Scientist: An aspartate sits in a loop between a helix and a strand of our target, a bacterial DUF4406 domain-containing protein. The target sequence is: MGGCKIKERIYISGAITGTFDYIDRFAKAQKRLEEQGYSVINPVSVNSAMPNDTSYEEYMEMAFTMLGMCGSIYMLSGWEKSCGANREYGYALAKDKIIIMEEAE

The starting nanobody, our first reference, is: EVQLVESGGGLVQAGGSLRLSCAASGFTFPPRRMYWYRQAPGKEREWVAAINTSGYALYADSVKGRFTISRDNSKNTVYLQMNSLKPEDTAVYYCNVTAKERGGRYGSYWGQGTQVTVSS

Modelled complex:
């Protein structure tokens, strides 16, 4: 019964609104981060279980709780256009989280 | 006046070790997150490692298990211990911080860089 190696936990932040397939973008990022050994919180997956009448502020409250559980945040390219992602970025700055940016291709 | 001064680079044989240092001074607010980046000839600058004020650290996949980032908060200094060096690690290594400026904005600050050359 050996001790468990604690994985670094990371929260994925990025734009959800628009015409792009954001579900796929978050899922691909999650897979890549898991392959690198991270424990990943993907808010798209978590939020998908919420009732249809969940408010924006309720989603943001959940997001800050989830991000609070993580030592780091992974910012998907294009996040600067998202109000929610900007709020998460500001939280990360204030809370001494390590911030890693996805590189645009 | 903000300064980031890297040192400790040099020429080393493959399999060898180096320890880089970066001393930070002149900040209005103490830097929290500190980063190491590197840039090889003809390539884009890439992230190597990061550390927050409590010592929580992350690494690029290419250096995990070989490099260790650490810091001394009393000296505002970040270190990069590089072991099992490979020729692919040859690059200029840069210290980077994101720090709060007057007026509440965050600025990005870079050192001059220190050359690491790993020979086969």
């Amino acid at each position: 019964m050996g001790g468990c190696k604690i994985k670094e936990r990371i929260y994925i932040s990025g734009a959800i609104t628009g015409t792009f397939d954001y579900i796929d973008r978050f899922a691909k990022a999650q897979k890549r981060l898991e392959e690198q050994g991270y424990s990943v919180i993907n808010p798209v997956s978590v939020n998908s279980a919420m009732p249809n009448d969940t408010s924006y502020e309720e989603y943001m409250e959940m997001a800050f709780t989830m991000l609070g559980m993580c030592g780091s945040i992974y910012m998907l390219s294009g996040w600067e256009k998202s109000c929610g992602a900007n709020r998460e970025y500001g939280y990360a700055l204030a809370k001494d989280k390590i911030i890693i940016m996805e590189e645009a291709e | 006046e903000v300064q980031l001064v890297e040192s400790g680079g040099g020429l080393v044989q493959a399999g060898g070790s180096l320890r880089l240092s970066c001393a930070a001074s002149g900040f209005t607010f103490p830097p929290r997150r500190m980063y190491w980046y590197r840039q090889a000839p003809g390539k884009e600058r890439e992230w190597v490692a990061a550390i927050n004020t409590s010592g929580y650290a992350l690494y690029a996949d290419s250096v995990k298990g070989r490099f260790t980032i650490s810091r001394d908060n009393s000296k505002n200094t970040v270190y990069l211990q590089m072991n099992s060096l490979k020729p692919e690690d040859t690059a200029v290594y840069y210290c980077n911080v994101t720090a709060k400026e007057r007026g509440g904005r965050y600025g990005s600050y870079w050192g001059q860089g220190t050359q690491v050359t790993v020979s086969s």

Colleague: That aspartate is target Asp96, with each chain numbered sequentially rather than by an antibody scheme. Every structure and binding effect here is computed, not measured.

Scientist: What about R33H with K100R? Binder Arg33, in CDR1, forms a salt bridge with Asp96 and hydrogen-bonds to the backbone of target Ala92, Leu93 and Lys97. Binder Lys100, in CDR3, has no steady contact.

Colleague: Computed binding goes down sharply, and no reliable pose emerges. Histidine may be too short and rigid for those bonds, though the mutations are not separated.

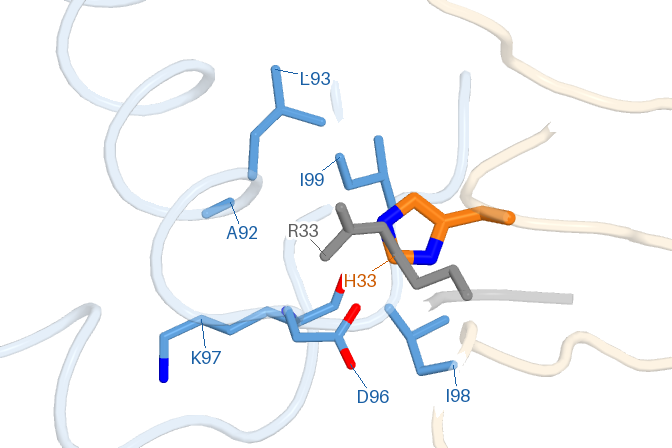
R33H beside target Ala92, Leu93, Asp96 and Lys97, with the old side chain gray, the new orange and target residues blue. These views use one predicted model apiece and draw its polar contacts as dashes; the discussion ignores those that don't recur across predictions.

Scientist: And S54Q with Y56W, in CDR2? Ser54 grazes Asp96, while Tyr56 hydrogen-bonds to target Glu8 and lies against Gly71 and Ile98.

Colleague: The pair is predicted to be harmless but brings no gain, so the reference stays. Gln54 still only grazes Asp96. Trp56 loses the hydrogen bond but spreads onto target Ile6, Lys7 and Ser72, perhaps in compensation.

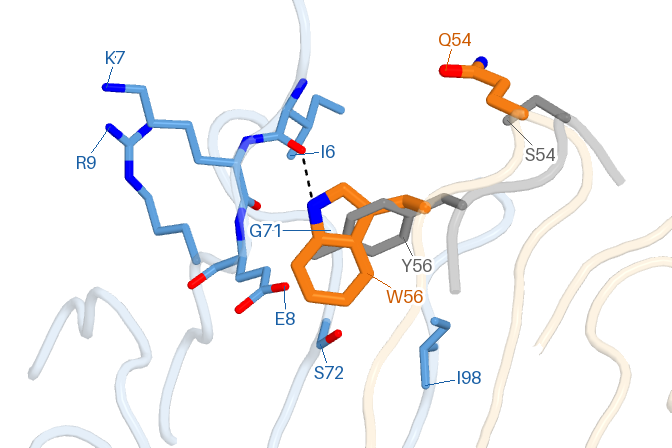
Y56W and S54Q, with target Ile6, Lys7, Glu8, Gly71 and Ile98.

Scientist: How about A50I with Y56I? Binder Ala50 and Tyr56 both rest against target Ile98.

Colleague: The modelled interface deteriorates badly, leaving the pose uncertain. Isoleucine could crowd the space at 50, and at 56 it offers neither a flat ring nor a hydroxyl.

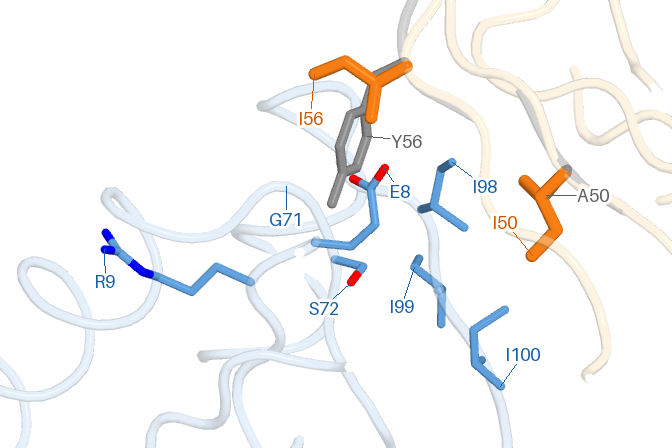
Y56I and A50I overlaid on the reference pose, near target Glu8 and Ile98.

Scientist: Suppose Y56Q comes with N52W? Besides that tyrosine, this replaces binder Asn52, which hydrogen-bonds to the Asp96 backbone.

Colleague: That design is far less likely to bind, by the model, and has no dependable placement. A bulky indole may not fit the small amide's niche, and glutamine offers less packing surface than tyrosine.

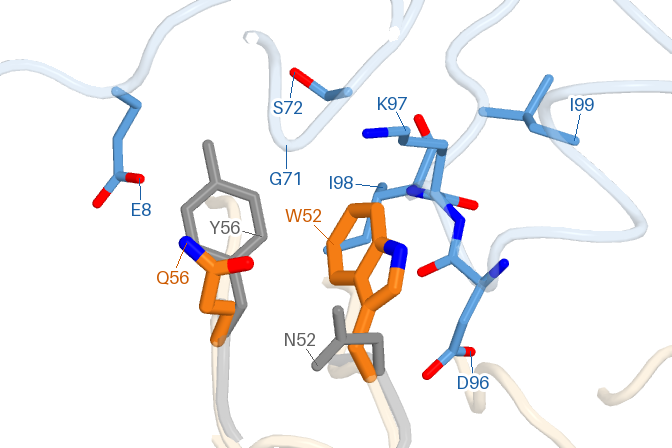
Y56Q and N52W overlaid on the reference pose, near target Glu8, Asp96 and Ile98.

Scientist: What of Y35K with Y56R? Binder Tyr35 hydrogen-bonds to the backbone of target Ile99, and Tyr56 to Glu8.

Colleague: They are predicted to be very harmful, with no trustworthy pose. Arginine might seem suited to Glu8, but both mutations put flexible, charged chains beside a hydrophobic strand, which may be the cost.

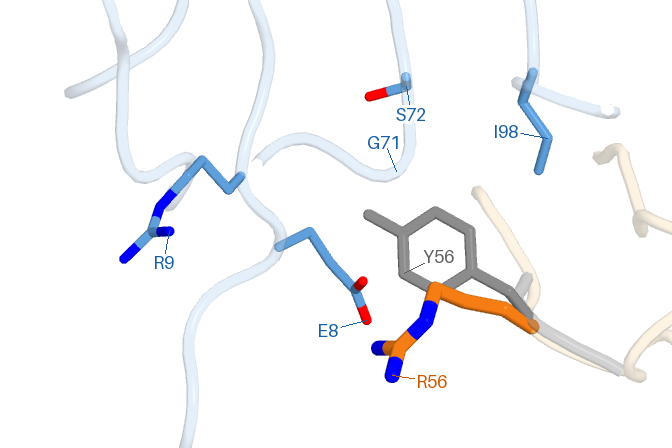
Y56R overlaid on the reference pose, near target Glu8, Gly71 and Ile98.

Scientist: And A57G with Y106L? Binder Ala57 brushes target Glu8 and Ile98, and Tyr106 in CDR3 leans on the helix at Leu93.

Colleague: Computed binding goes down, and the pose becomes unclear. Glycine may loosen CDR2, or leucine may cover Leu93 less well than a ring.

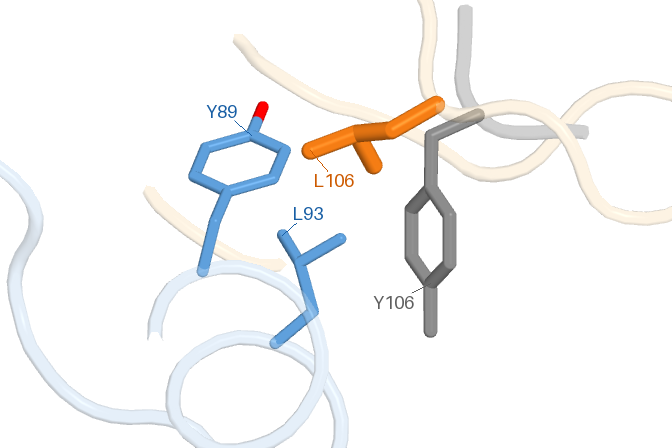
Y106L with target Tyr89 and Leu93.

Scientist: What does G107P do? Binder Gly107 has no lasting contact with the target.

Colleague: The modelled interface improves greatly, and this becomes the reference. Pro107 makes no steady contact either, so contacts don't explain the gain. Proline restricts the backbone and may steady CDR3 next to Tyr106.

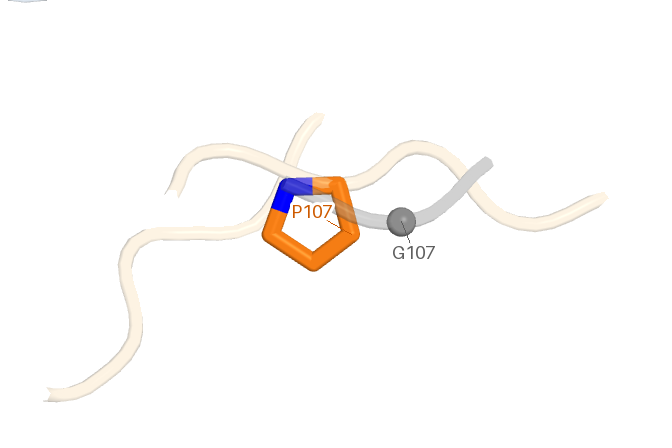
G107P, with no target residue close enough to draw.

Scientist: From there, I51A with Y106A? Binder Ile51 just reaches target Ile98, and Tyr106 now covers Leu93 and Ala94.

Colleague: Binding is far less likely, by the model, which cannot settle on a pose. Alanine removes the ring from the helix, while shrinking Ile51 may weaken the support beneath CDR2.

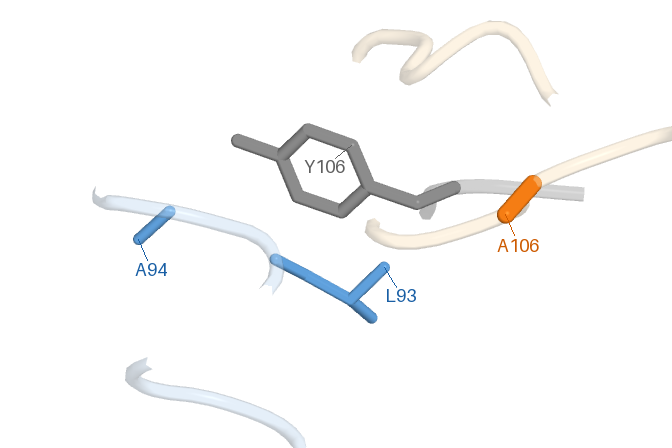
Y106A with target Leu93 and Ala94.

Scientist: And T53K alone? Binder Thr53 sits against Asp96, hydrogen-bonding to it through both backbone and side chain.

Colleague: It is predicted to be harmful. Lys53 keeps only the backbone bond and forms no salt bridge. A short hydroxyl apparently suits this spot better than a long chain of opposite charge to the aspartate.

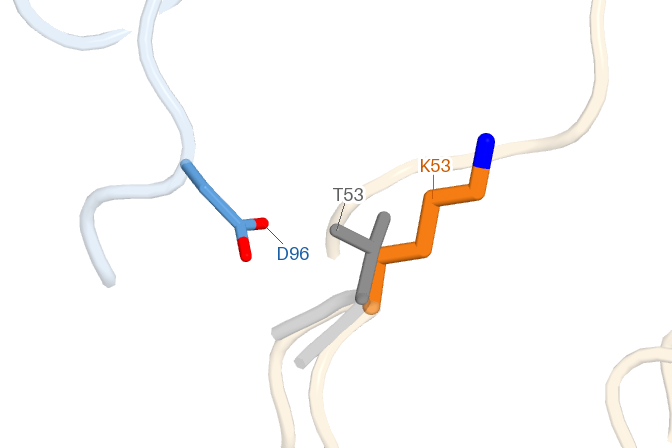
T53K with target Asp96.

Scientist: What about T98I with G103S, in CDR3? Binder Thr98 lightly touches target Leu93, and Gly103 has no regular partner.

Colleague: Computed binding goes up, and both enter the reference. Binder Ile98 brushes target Tyr89 and Leu93, Ser103 has no steady contact, and binder Arg32 gains a hydrogen bond to the Leu93 backbone. A more hydrophobic side chain plausibly suits this helix, but neither mutation can take sole credit.

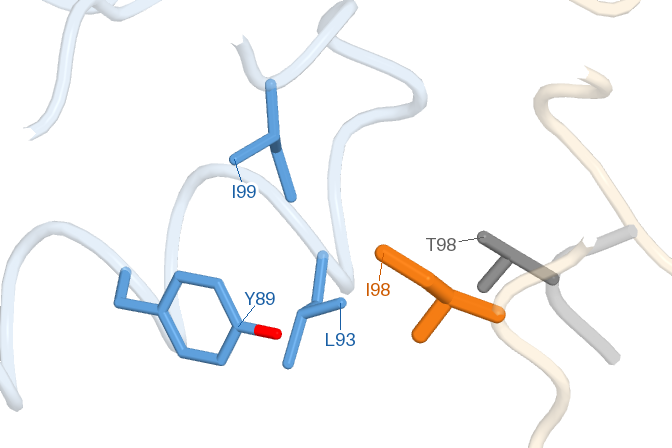
T98I with target Tyr89, Leu93 and Ile99.

Scientist: Then R33D with I98V? Arg33 now bonds to the backbone of target Leu93 and Lys97, and binder Ile98 has those light helix contacts.

Colleague: The modelled interface deteriorates severely, with no credible pose. Aspartate would face backbone carbonyls and Asp96 with a negative charge and no side-chain donor. The smaller valine may contribute too.

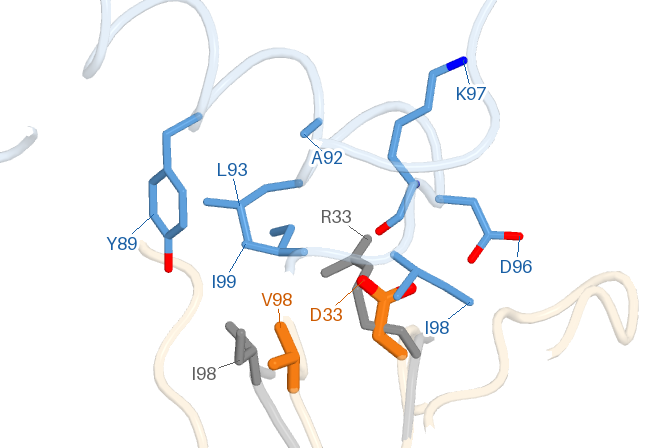
R33D and I98V overlaid on the reference pose, near target Tyr89, Leu93, Asp96 and Lys97.

Scientist: How do Y35D and Y56T fare? Tyr35 both bonds to and rests on target Ile99, and Tyr56 covers Glu8, Gly71 and Ile98.

Colleague: They are predicted to be very harmful, and the placement is unresolved. Both replacements probably fall short of the surfaces the rings cover.

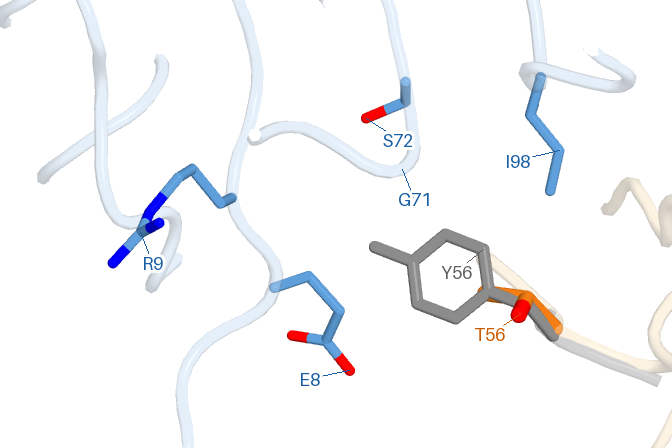
Y56T overlaid on the reference pose, near target Glu8, Gly71 and Ile98.

Scientist: And Y35R by itself, replacing that contact with Ile99?

Colleague: Computed binding drops steeply, without a reliable pose, so changing Tyr35 alone is enough to do damage. Arginine can donate hydrogen bonds, which suggests the tyrosine's shape and neutrality matter as well.

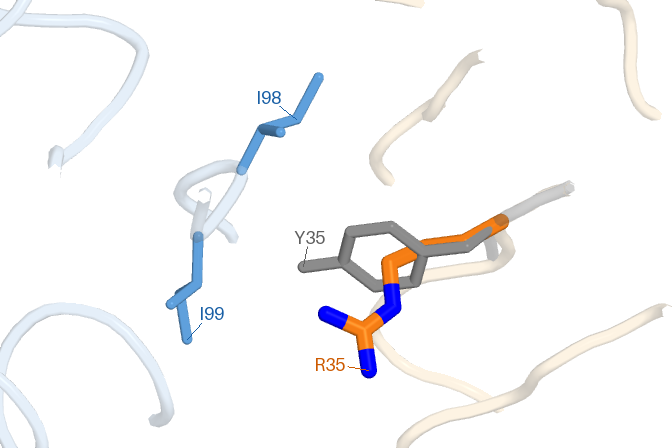
Y35R overlaid on the reference pose, near target Ile98 and Ile99.

Scientist: What about Y35G with Y56W, changing the tyrosines against target Ile99 and Ile98?

Colleague: This design is much less likely to bind, by the model. Gly35 makes no steady contact and Trp56 hardly reaches target Ile98. Binder Arg33 trades Leu93 for the Ile99 backbone, and Tyr37 bonds to target Met101, suggesting that the nanobody shifts away from the helix.

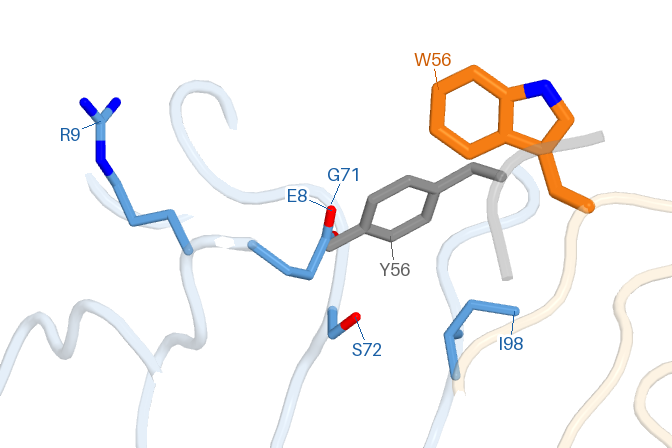
Y56W with target Glu8, Gly71 and Ile98.

Scientist: And R33Q with K100R? Arg33 bonds to the Leu93 and Lys97 backbone and lies along target Ile98 and Ile99. Binder Lys100 still lacks a steady contact.

Colleague: The pair is predicted to be helpful and joins the reference. Gln33 hydrogen-bonds to the backbone of Ala92 and Lys97 and rests against Asp96, while binder Ile98 settles onto Leu93. Arg100 finds no steady partner, though it could act indirectly. Position 33 seems to need a flexible donor with enough reach, rather than a positive charge.

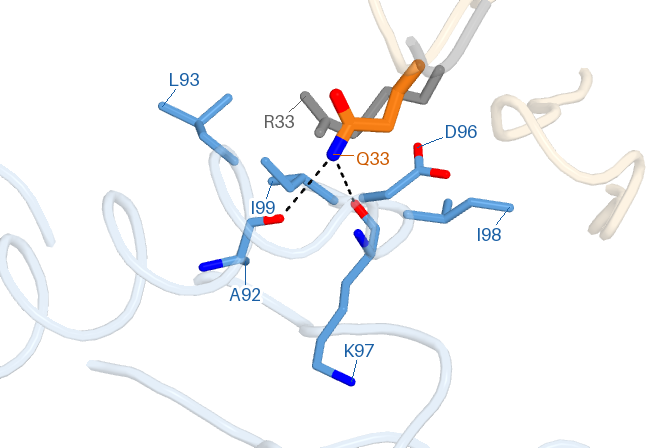
R33Q with target Ala92, Leu93, Asp96 and Lys97.

Scientist: What does Y56W do alone? In this reference Tyr56 hydrogen-bonds to Glu8 and covers Gly71 and target Ile98.

Colleague: The modelled interface deteriorates. Trp56 keeps those contacts and adds Ser72, so the contacts don't account for the loss. Tryptophan breaks even only alongside S54Q in the starting design, so its fit may depend on context.

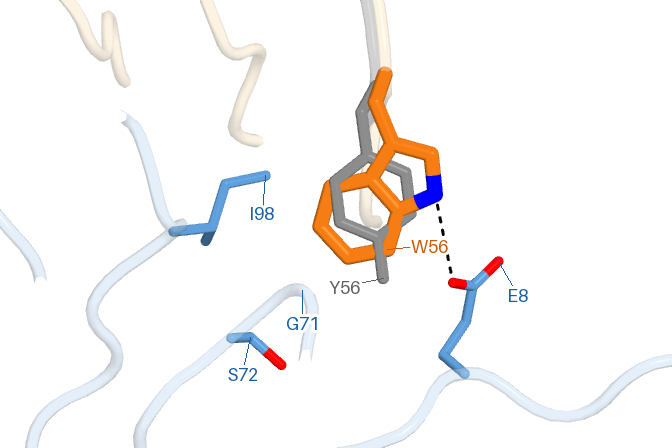
Y56W with target Glu8, Gly71, Ser72 and Ile98.

Scientist: Which design is best overall?

Colleague: The one carrying R33Q, T98I, K100R, G103S and G107P. Its interface is modelled with confidence, and its predicted binding is far better than at the start. Its sequence is: EVQLVESGGGLVQAGGSLRLSCAASGFTFPPRQMYWYRQAPGKEREWVAAINTSGYALYADSVKGRFTISRDNSKNTVYLQMNSLKPEDTAVYYCNVIARERSGRYPSYWGQGTQVTVSS

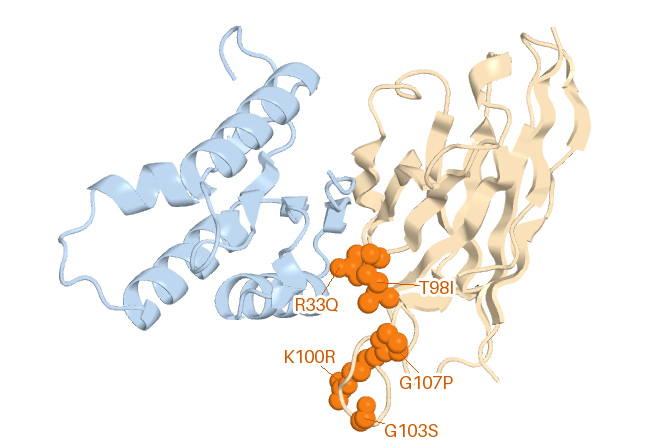
The final complex, with the target pale blue, the binder pale orange and the mutated side chains as orange spheres.

Scientist: So what does this target want from a binder?

Colleague: The predictions favor hydrogen bonds to the backbone from target Ala92 to Ile99, supplied by binder Arg32, Gln33, Tyr35 and Asn52, with the small Thr53 holding Asp96. They favor nonpolar cover on either side: Ala50, Tyr56 and Leu58 on target Ile98, Trp47 on target Ile100, and binder Ile98 and Tyr106 on Leu93. Proline at 107 helps, perhaps by stiffening CDR3.

They argue against replacing Tyr35, putting histidine or aspartate at 33, or adding lysine at 53 to chase Asp96. Designs lacking a ring at 56 or 106 also fare poorly, though always with a second mutation, and at 56 the predictions prefer tyrosine to the larger tryptophan.